Interviewer: The target is small ribosomal subunit protein bS6, with this sequence: MRKYETVFIVNPDLDDEATEAVVEKILDTINNTKGEVVKADKWGTKKLAYEVQDYKAGYYTVVNFKGEAETVDELERVYRITDTILKFLILKDEE

The starting binder is a nanobody: DVQLQASGGGSVQAGGSLRLSCVASQNVSNFELMGWYRQVPGSQRERVALIFGGIAAYAGSVEGRFTISRDNAKNSIYLQMNNLKPEDSAVYYCRAYRGRNYWGQGTQVTVSS

This is the structural model for those sequences.
């Protein structure tokens, strides 16, 4: 198994229950593909400093995990089909 | 290749402020993710602040006190640290990611009570 890190941003307009369901879906994807979640940091909804009219926000989660190639492939597939995930990145965690 | 140079650490009394700087050898707008991390000897490196998706995010322990920012003209990212606490003492590292990780050398922050 290789070490990975993934960061993803969930739609901030979801309520707490829906947000937790999205995060759990991602964690389950890792665990169900012979991966192992090492650490999950739920940083919550974050805003840029904004002026009156425009800002960007999102619910940030960062996960350290171990996995196989199938883990990463399935995680990427799930990210791409989950409309409530606004942005994601999967990084190799270098030793 | 990318090189990151971190600076701005030092000793400060509790309640004080410091500003860390990280200068990159290429445009900081080219990175998919940038951030600041910290490490106390004997512990795992801890995520402090990130810029990803155009949004800054912070660990709960520093939110409201620390501000990460980016200056594209100076190829730099910064961490403004206000209301510092002894538990903020650590070596701070900047990070950038584009296809691979790039790390700066650490800069020591020491906060006295």
């Amino acid at each position: 198994m290789r070490k990975y890190e993934t960061v993803f941003i969930v739609n901030p307009d979801l309520d707490d229950e829906a947000t937790e369901a999205v995060v759990e879906k991602i964690l389950d994807t890792i665990n169900n593909t012979k991966g192992e979640v090492v650490k999950a940091d739920k940083w919550g909804t974050k805003k840029l400093a904004y002026e009156v009219q425009d800002y960007k926000a999102g619910y940030y989660t960062v996960v350290n995990f171990k996995g196989e190639a199938e883990t990463v492939d399935e995680l990427e597939r799930v990210y791409r089909i989950t409309d409530t995930i606004l942005k994601f990145l999967i990084l190799k965690d270098e030793e | 290749d990318v090189q990151l140079q971190a600076s701005g650490g030092g000793s400060v009394q509790a309640g004080g402020s410091l500003r860390l700087s990280c200068v990159a050898s290429q445009n900081v707008s080219n990175f998919e993710l940038m951030g600041w991390y910290r490490q106390v000897p004997g512990s795992q490196r801890e995520r402090v602040a990130l810029i990803f998706g155009g949004i800054a995010a912070y660990a709960g322990s520093v939110e409201g006190r620390f501000t990460i920012s980016r200056d594209n003209a100076k190829n730099s990212i910064y961490l403004q640290m206000n209301n510092l606490k002894p538990e903020d003492s650590a070596v701070y590292y900047c990070r950038a990611y584009r296809g691979r990780n790039y790390w700066g050398q650490g800069t020591q922050v020491t906060v006295s009570s």

How does it sit?

Designer: It lies across the target's strands. In its CDR2 loop, Phe52 rests on target Val7, Ile9, Tyr60, Lys87, Phe88 and Leu89, while binder Leu50, Ala57 and Ala59 cover target Trp43. CDR1 meets target Leu89, and Tyr97 in CDR3 lies against target Leu89 and Leu91. Binder Arg47 and Arg95 form salt bridges with target Glu5. Numbering is sequential along each chain and follows no antibody scheme. All structures and binding effects here are computed predictions, not measurements.

Interviewer: What does the binder replacement A57P do?

Designer: Predicted affinity is about the same, so the starting sequence remains the working design. Proline touches target Trp43 and Tyr60 just as alanine does. Binder Tyr97 gains a hydrogen bond to the backbone of target Lys92, with no clear benefit.

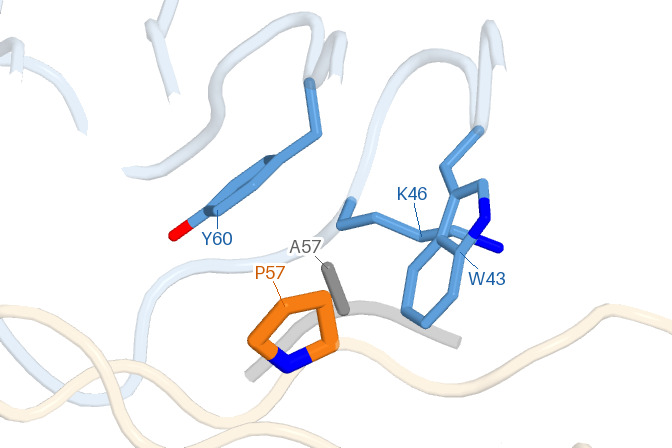
A57P is shown with the old side chain in gray, the new one in orange, and target Trp43, Lys46 and Tyr60 in blue. Each close-up shows one of several predicted models, with close polar atoms joined by dashes; some don't hold up in repeat predictions, and the text doesn't count them.

Interviewer: And I55L/A57P/N101S?

Designer: Predicted affinity increases, and this variant becomes the working design. Binder Leu55 stays against target Leu48 and Tyr60 but loses isoleucine's contacts with Lys46 and Lys56 and its backbone hydrogen bond to Tyr60. Binder Pro57 adds contact with target Lys46, while Ser101 in CDR3 gives up asparagine's hydrogen bond to the target Lys92 backbone. Binder Tyr97 now bonds to that backbone, and binder Leu33 reaches target Leu91. A57P alone is neutral, and no single replacement can take the credit.

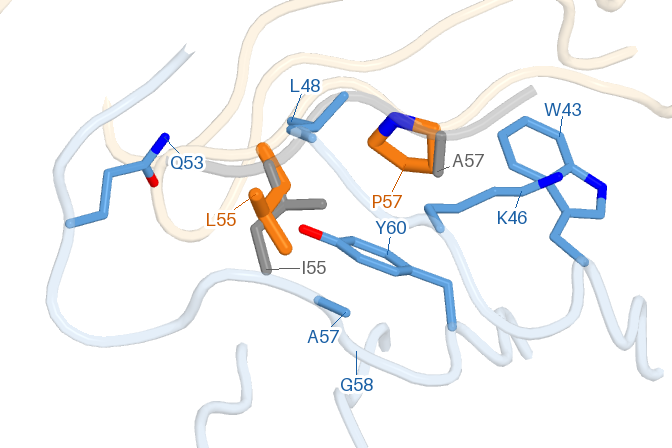
I55L and A57P appear with target residues including Trp43, Lys46, Leu48 and Tyr60.

Interviewer: What about E32I, in CDR1?

Designer: It decreases predicted affinity, so Glu32 stays. Both side chains lean on target Leu89. Isoleucine might seem the more natural partner for a leucine, and the contacts do not explain the loss.

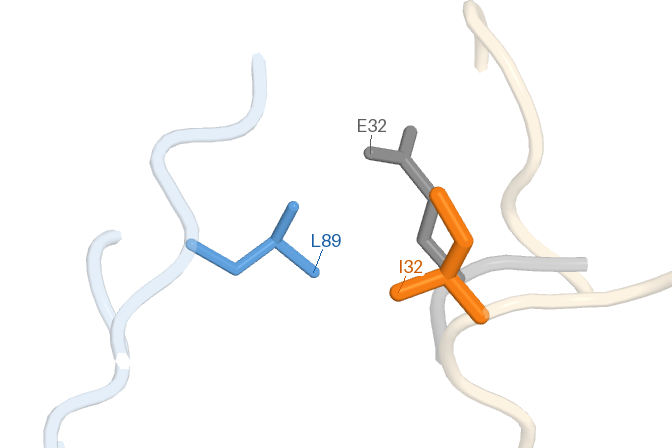
E32I is shown beside target Leu89.

Interviewer: In CDR3, how does Y97L fare?

Designer: Predicted affinity decreases sharply. Tyrosine lies against target Leu91 and hydrogen-bonds to the backbone of Lys92, whereas the leucine variant cannot be placed reliably on the target. A shorter, branched side chain may be a poor substitute for the flat ring.

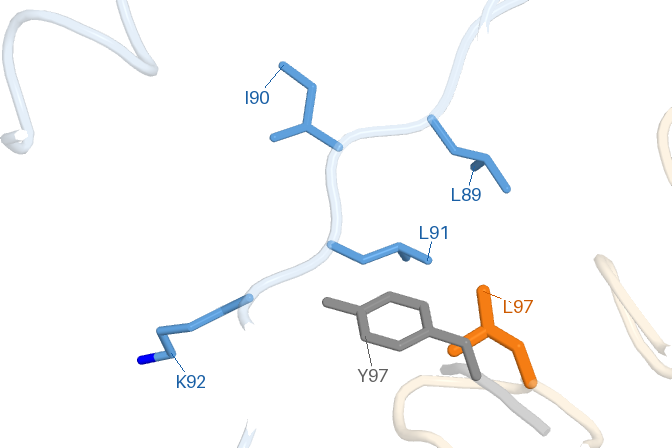
Y97L appears with target Leu89, Ile90, Leu91 and Lys92.

Interviewer: And Y97F?

Designer: There is little change in predicted affinity, and the working design keeps tyrosine. Phenylalanine loses the hydrogen bond to target Lys92 but touches Leu89 as well as Leu91. This suggests that the ring matters more than the hydroxyl.

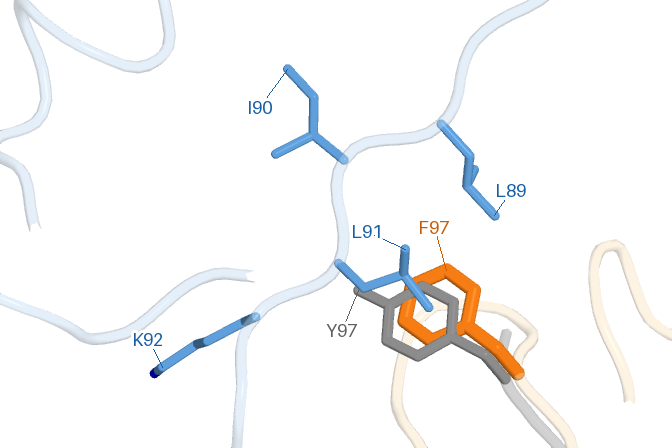
Y97F is drawn beside target Leu89 through Lys92.

Interviewer: What happens with Y97M?

Designer: A large decrease in predicted affinity follows. No dependable bound arrangement emerges to compare with tyrosine's hold on target Leu91 and Lys92. Methionine and leucine are both hydrophobic, so that property alone seems insufficient here.

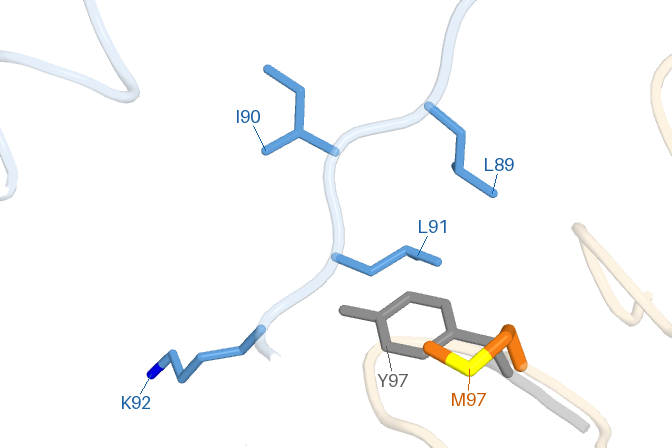
Y97M is shown with target Leu89 through Lys92.

Interviewer: How about G54N/Y97M/R100E?

Designer: Predicted affinity decreases steeply. In the working design, binder Gly54 only grazes target Leu48, as binder Arg100 does target Glu94. The variant's placement is too uncertain to describe new contacts. Y97M alone causes a large loss, so this says little about the other replacements.

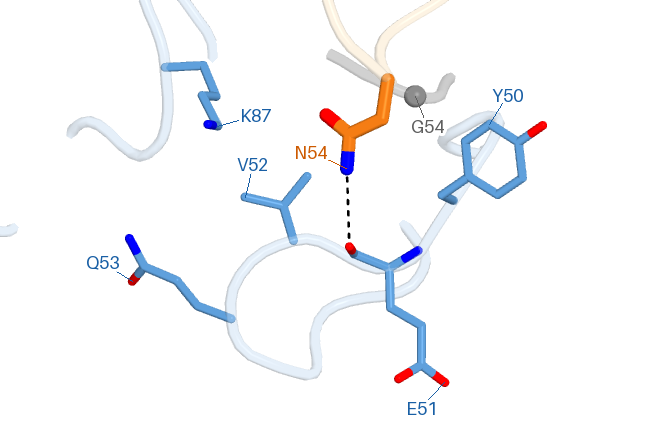
G54N appears with target Tyr50, Glu51, Val52, Gln53 and Lys87.

Interviewer: In CDR2, what does F52L do?

Designer: This variant decreases predicted affinity. Leucine keeps target Val7 and Leu89 but loses Ile9, Tyr60, Lys87 and Phe88, along with the backbone hydrogen bond to Tyr60. It probably cannot span this largely hydrophobic patch. Binder Arg47 also loses a like-charge approach to target Lys39, which apparently does not compensate.

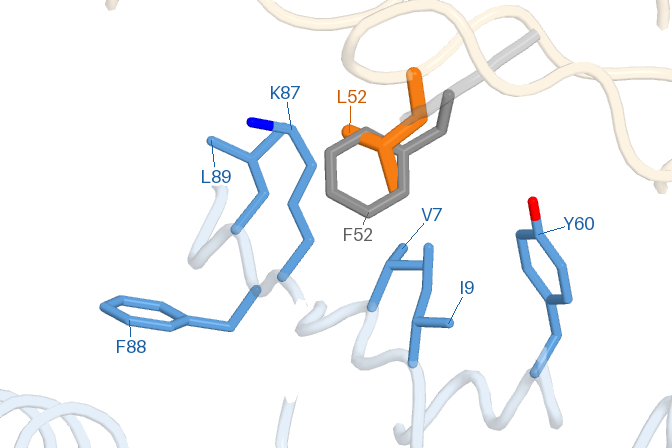
F52L is shown among target Val7, Ile9, Tyr60, Lys87, Phe88 and Leu89.

Interviewer: And Y58V?

Designer: Predicted affinity increases, so Val58 joins the working design. The tyrosine in this CDR2 position only brushes target Trp43 and Lys46. With valine, the binder's backbone hydrogen-bonds to target Lys46, perhaps because the smaller side chain lets the main chain settle differently.

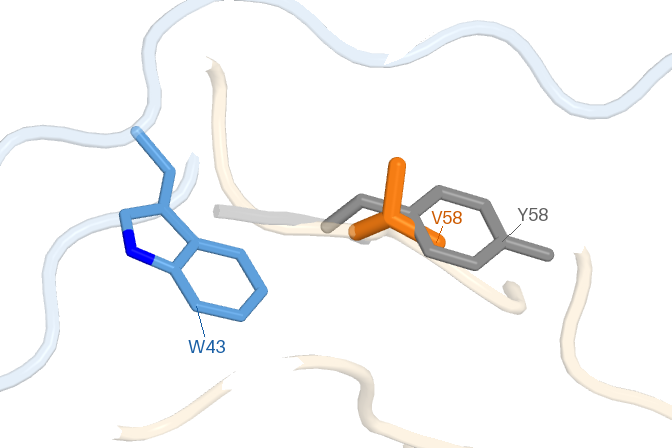
Y58V is drawn beside target Trp43.

Interviewer: What about L50E?

Designer: It increases predicted affinity and is carried forward. Leucine's packing against target Trp43 gives way to a glutamate hydrogen bond with target Tyr60, whose hydroxyl is a natural partner for a carboxylate.

Other CDR2 contacts change too. Binder Ile51 meets target Tyr50, the backbone of binder Gly53 bonds to target Tyr55, and binder Gly54 pairs backbone to backbone with target Ala49. These gains seem to outweigh the losses: binder Leu33 leaves target Leu91, and binder Arg47 gives up its salt bridge to target Asp41 and its hydrogen bond to target Asn64.

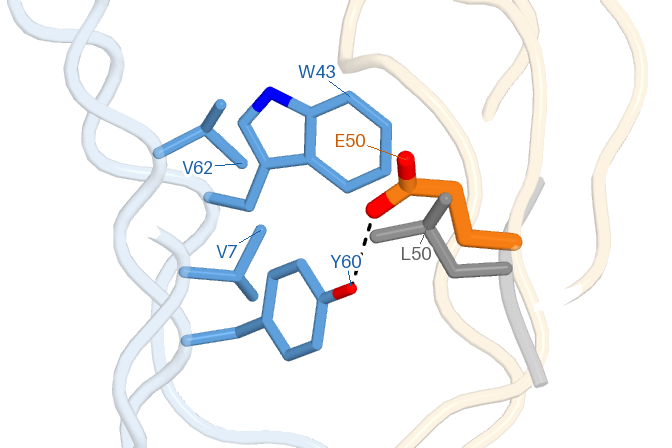
L50E appears with target Val7, Trp43, Tyr60 and Val62.

Interviewer: How does G54R compare?

Designer: Predicted affinity decreases greatly. Glycine makes main-chain hydrogen bonds with Ala49 and Tyr50 in a target loop. Arginine keeps the Ala49 bond and touches target Leu48, but loses the Tyr50 bond. Binder Ile51, Gly53 and Leu55 also let go of target Tyr50, Tyr55 and Lys46, respectively. A side chain here may disturb the close fit between the loops.

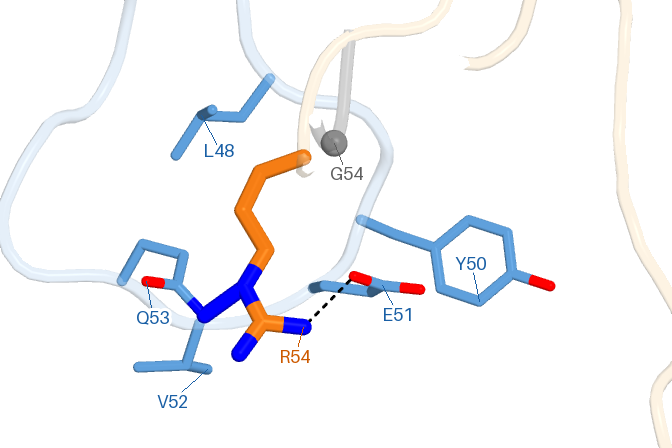
G54R is shown with target Leu48 and Tyr50 through Gln53.

Interviewer: And I51W/R95E/Y97S?

Designer: The result is a large decrease in predicted affinity. Binder Trp51 touches target Ala49 instead of Tyr50. Binder Glu95 loses arginine's salt bridge to target Glu5 and finds no stable partner. Binder Ser97 still touches target Leu91 but drops the bond to Lys92. Reversing the charge and removing the ring are both plausible costs, though this variant cannot separate the replacements.

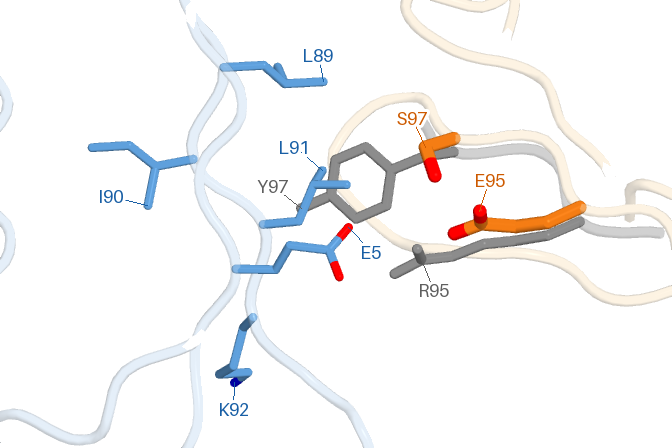
Y97S and R95E appear with target Glu5 and Leu89 through Lys92.

Interviewer: What does E32T/F52L/R95Y give?

Designer: Predicted affinity decreases sharply, with no trustworthy bound structure. The replacements affect binder Glu32 on target Leu89, binder Phe52 on the hydrophobic patch, and the bridge from binder Arg95 to target Glu5. F52L is unfavorable alone in an earlier working design, but each replacement's share here is unknown.

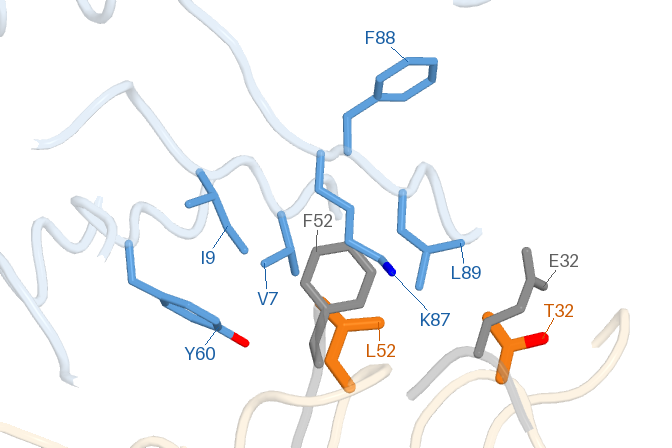
F52L and E32T are drawn with target Val7, Ile9, Tyr60 and Lys87 through Leu89.

Interviewer: What about F52S?

Designer: It greatly decreases predicted affinity. Serine only skims target Lys87 and Leu89, and is probably too small and polar to cover phenylalanine's patch. Binder Glu32 and Leu33 also lose target Leu89, and binder Ile51 loses target Tyr50, although binder Arg47 regains target Asp41 and Asn64.

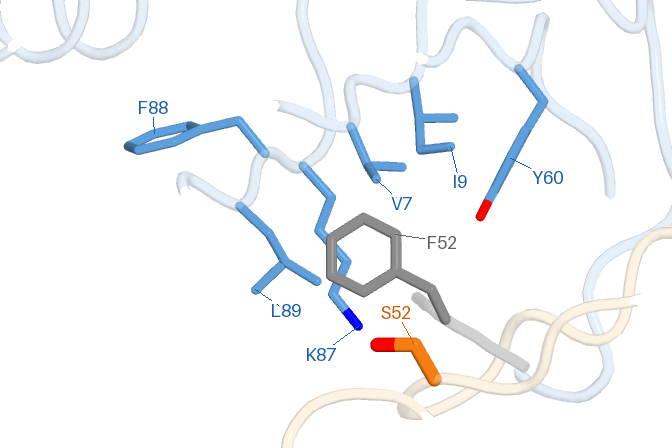
F52S is shown among target Val7, Ile9, Tyr60 and Lys87 through Leu89.

Interviewer: And F52M?

Designer: Predicted affinity holds roughly steady, and Phe52 stays. Methionine reaches the same target residues as phenylalanine. Set beside leucine and serine, this suggests that the position needs hydrophobic reach, which a long, flexible chain can supply without a ring.

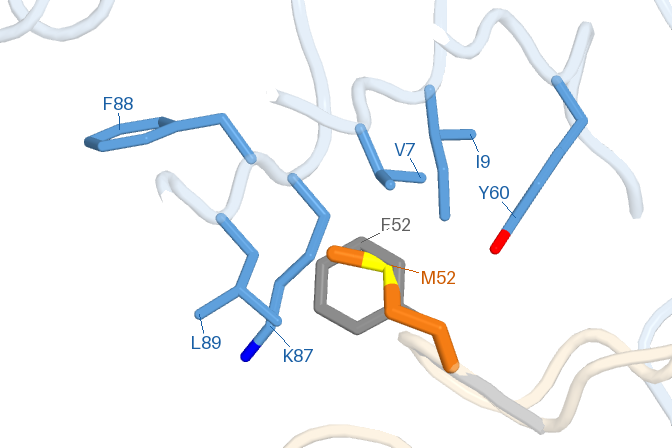
F52M appears with target Val7, Ile9, Tyr60 and Lys87 through Leu89.

Interviewer: Next door, what does G53D do?

Designer: Predicted affinity decreases. Aspartate rests against target Lys87, but glycine's backbone bond to target Tyr55 disappears. Binder Gly54 also loses its bond to target Tyr50, and binder Leu55 leaves target Lys46 and Gly58. Approaching an opposite charge apparently does not repay the altered loop fit.

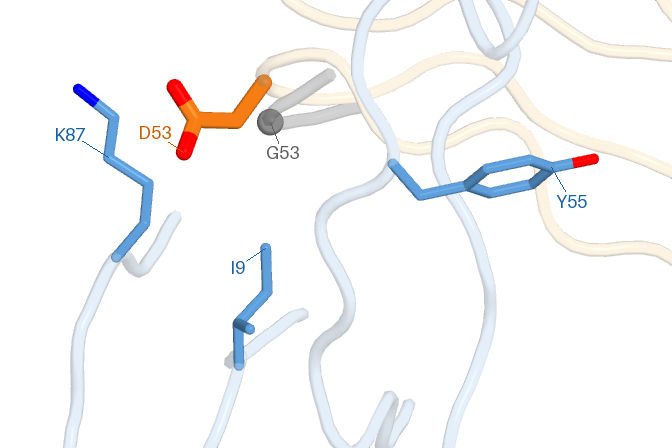
G53D is drawn with target Ile9, Tyr55 and Lys87.

Interviewer: How does P57L fare?

Designer: There is a steep decrease in predicted affinity. Leucine touches target Trp43, Lys46 and Tyr60 just as proline does, so local contacts do not explain it. Farther off, binder Ile51, Gly53 and Leu55 lose target Tyr50, Tyr55 and Gly58, respectively. Since alanine and proline fare alike earlier, extra bulk may be displacing CDR2.

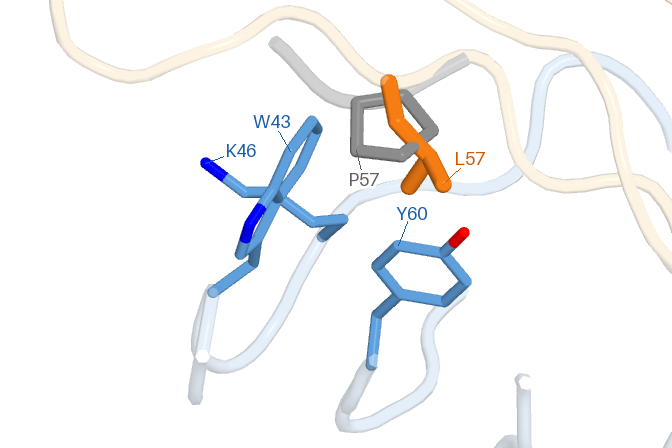
P57L is shown beside target Trp43, Lys46 and Tyr60.

Interviewer: And G54W?

Designer: This replacement decreases predicted affinity. Tryptophan reaches target Ile9, Lys56, Leu86 and Lys87 and hydrogen-bonds to the backbone of target Ala57. However, glycine's bonds with target Ala49 and Tyr50 vanish, and binder Ile51, Gly53 and Leu55 lose target Tyr50, Tyr55 and Leu48, respectively. The new packing may partly offset the lost loop pairing, which would fit a smaller decrease than with arginine.

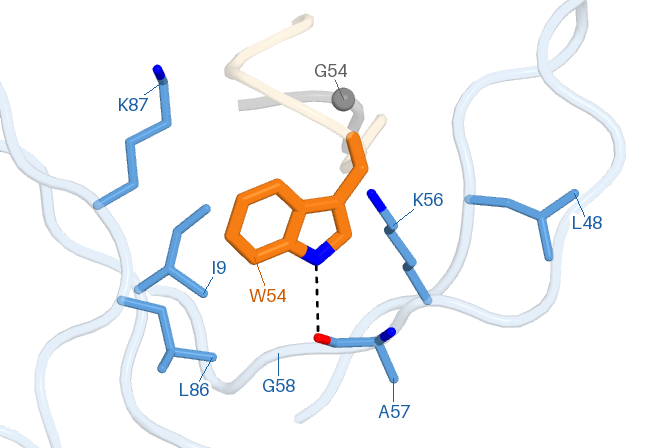
G54W appears with target residues including Ile9, Lys56, Ala57, Leu86 and Lys87.

Interviewer: Which design comes out best overall?

Designer: The one carrying L50E/I55L/A57P/Y58V/N101S. Its predicted affinity is far above that of the start, and its interface is modeled with confidence. Its sequence is: DVQLQASGGGSVQAGGSLRLSCVASQNVSNFELMGWYRQVPGSQRERVAEIFGGLAPVAGSVEGRFTISRDNAKNSIYLQMNNLKPEDSAVYYCRAYRGRSYWGQGTQVTVSS

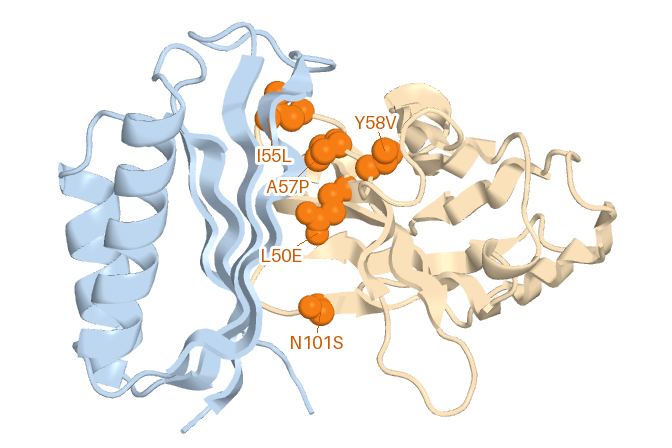
The whole final complex shows the target in pale blue and the binder in pale orange, with side chains that differ from the start as orange spheres.

Interviewer: So what does this target want from a binder?

Designer: The predictions favor a far-reaching hydrophobic side chain at binder position 52, phenylalanine or methionine, over the patch around target Val7, Ile9 and Leu89. At binder position 97 they favor an aromatic ring against target Leu91. Binder Glu50 suits target Tyr60, and binder Arg47 and Arg95 pair with target Glu5, though no variant isolates either arginine.

In CDR2, they favor glycines at 53 and 54 for backbone bonds to the target loop, a compact residue at 57, and valine over tyrosine at 58, although valine's bond to target Lys46 does not persist in the final model. Binder Leu55 and Ser101 are supported only as part of a combination.

They weigh against leucine or serine at binder position 52, losing the ring at 97, isoleucine at 32, and added bulk at 53, 54 or 57, even where a larger side chain makes new contacts of its own.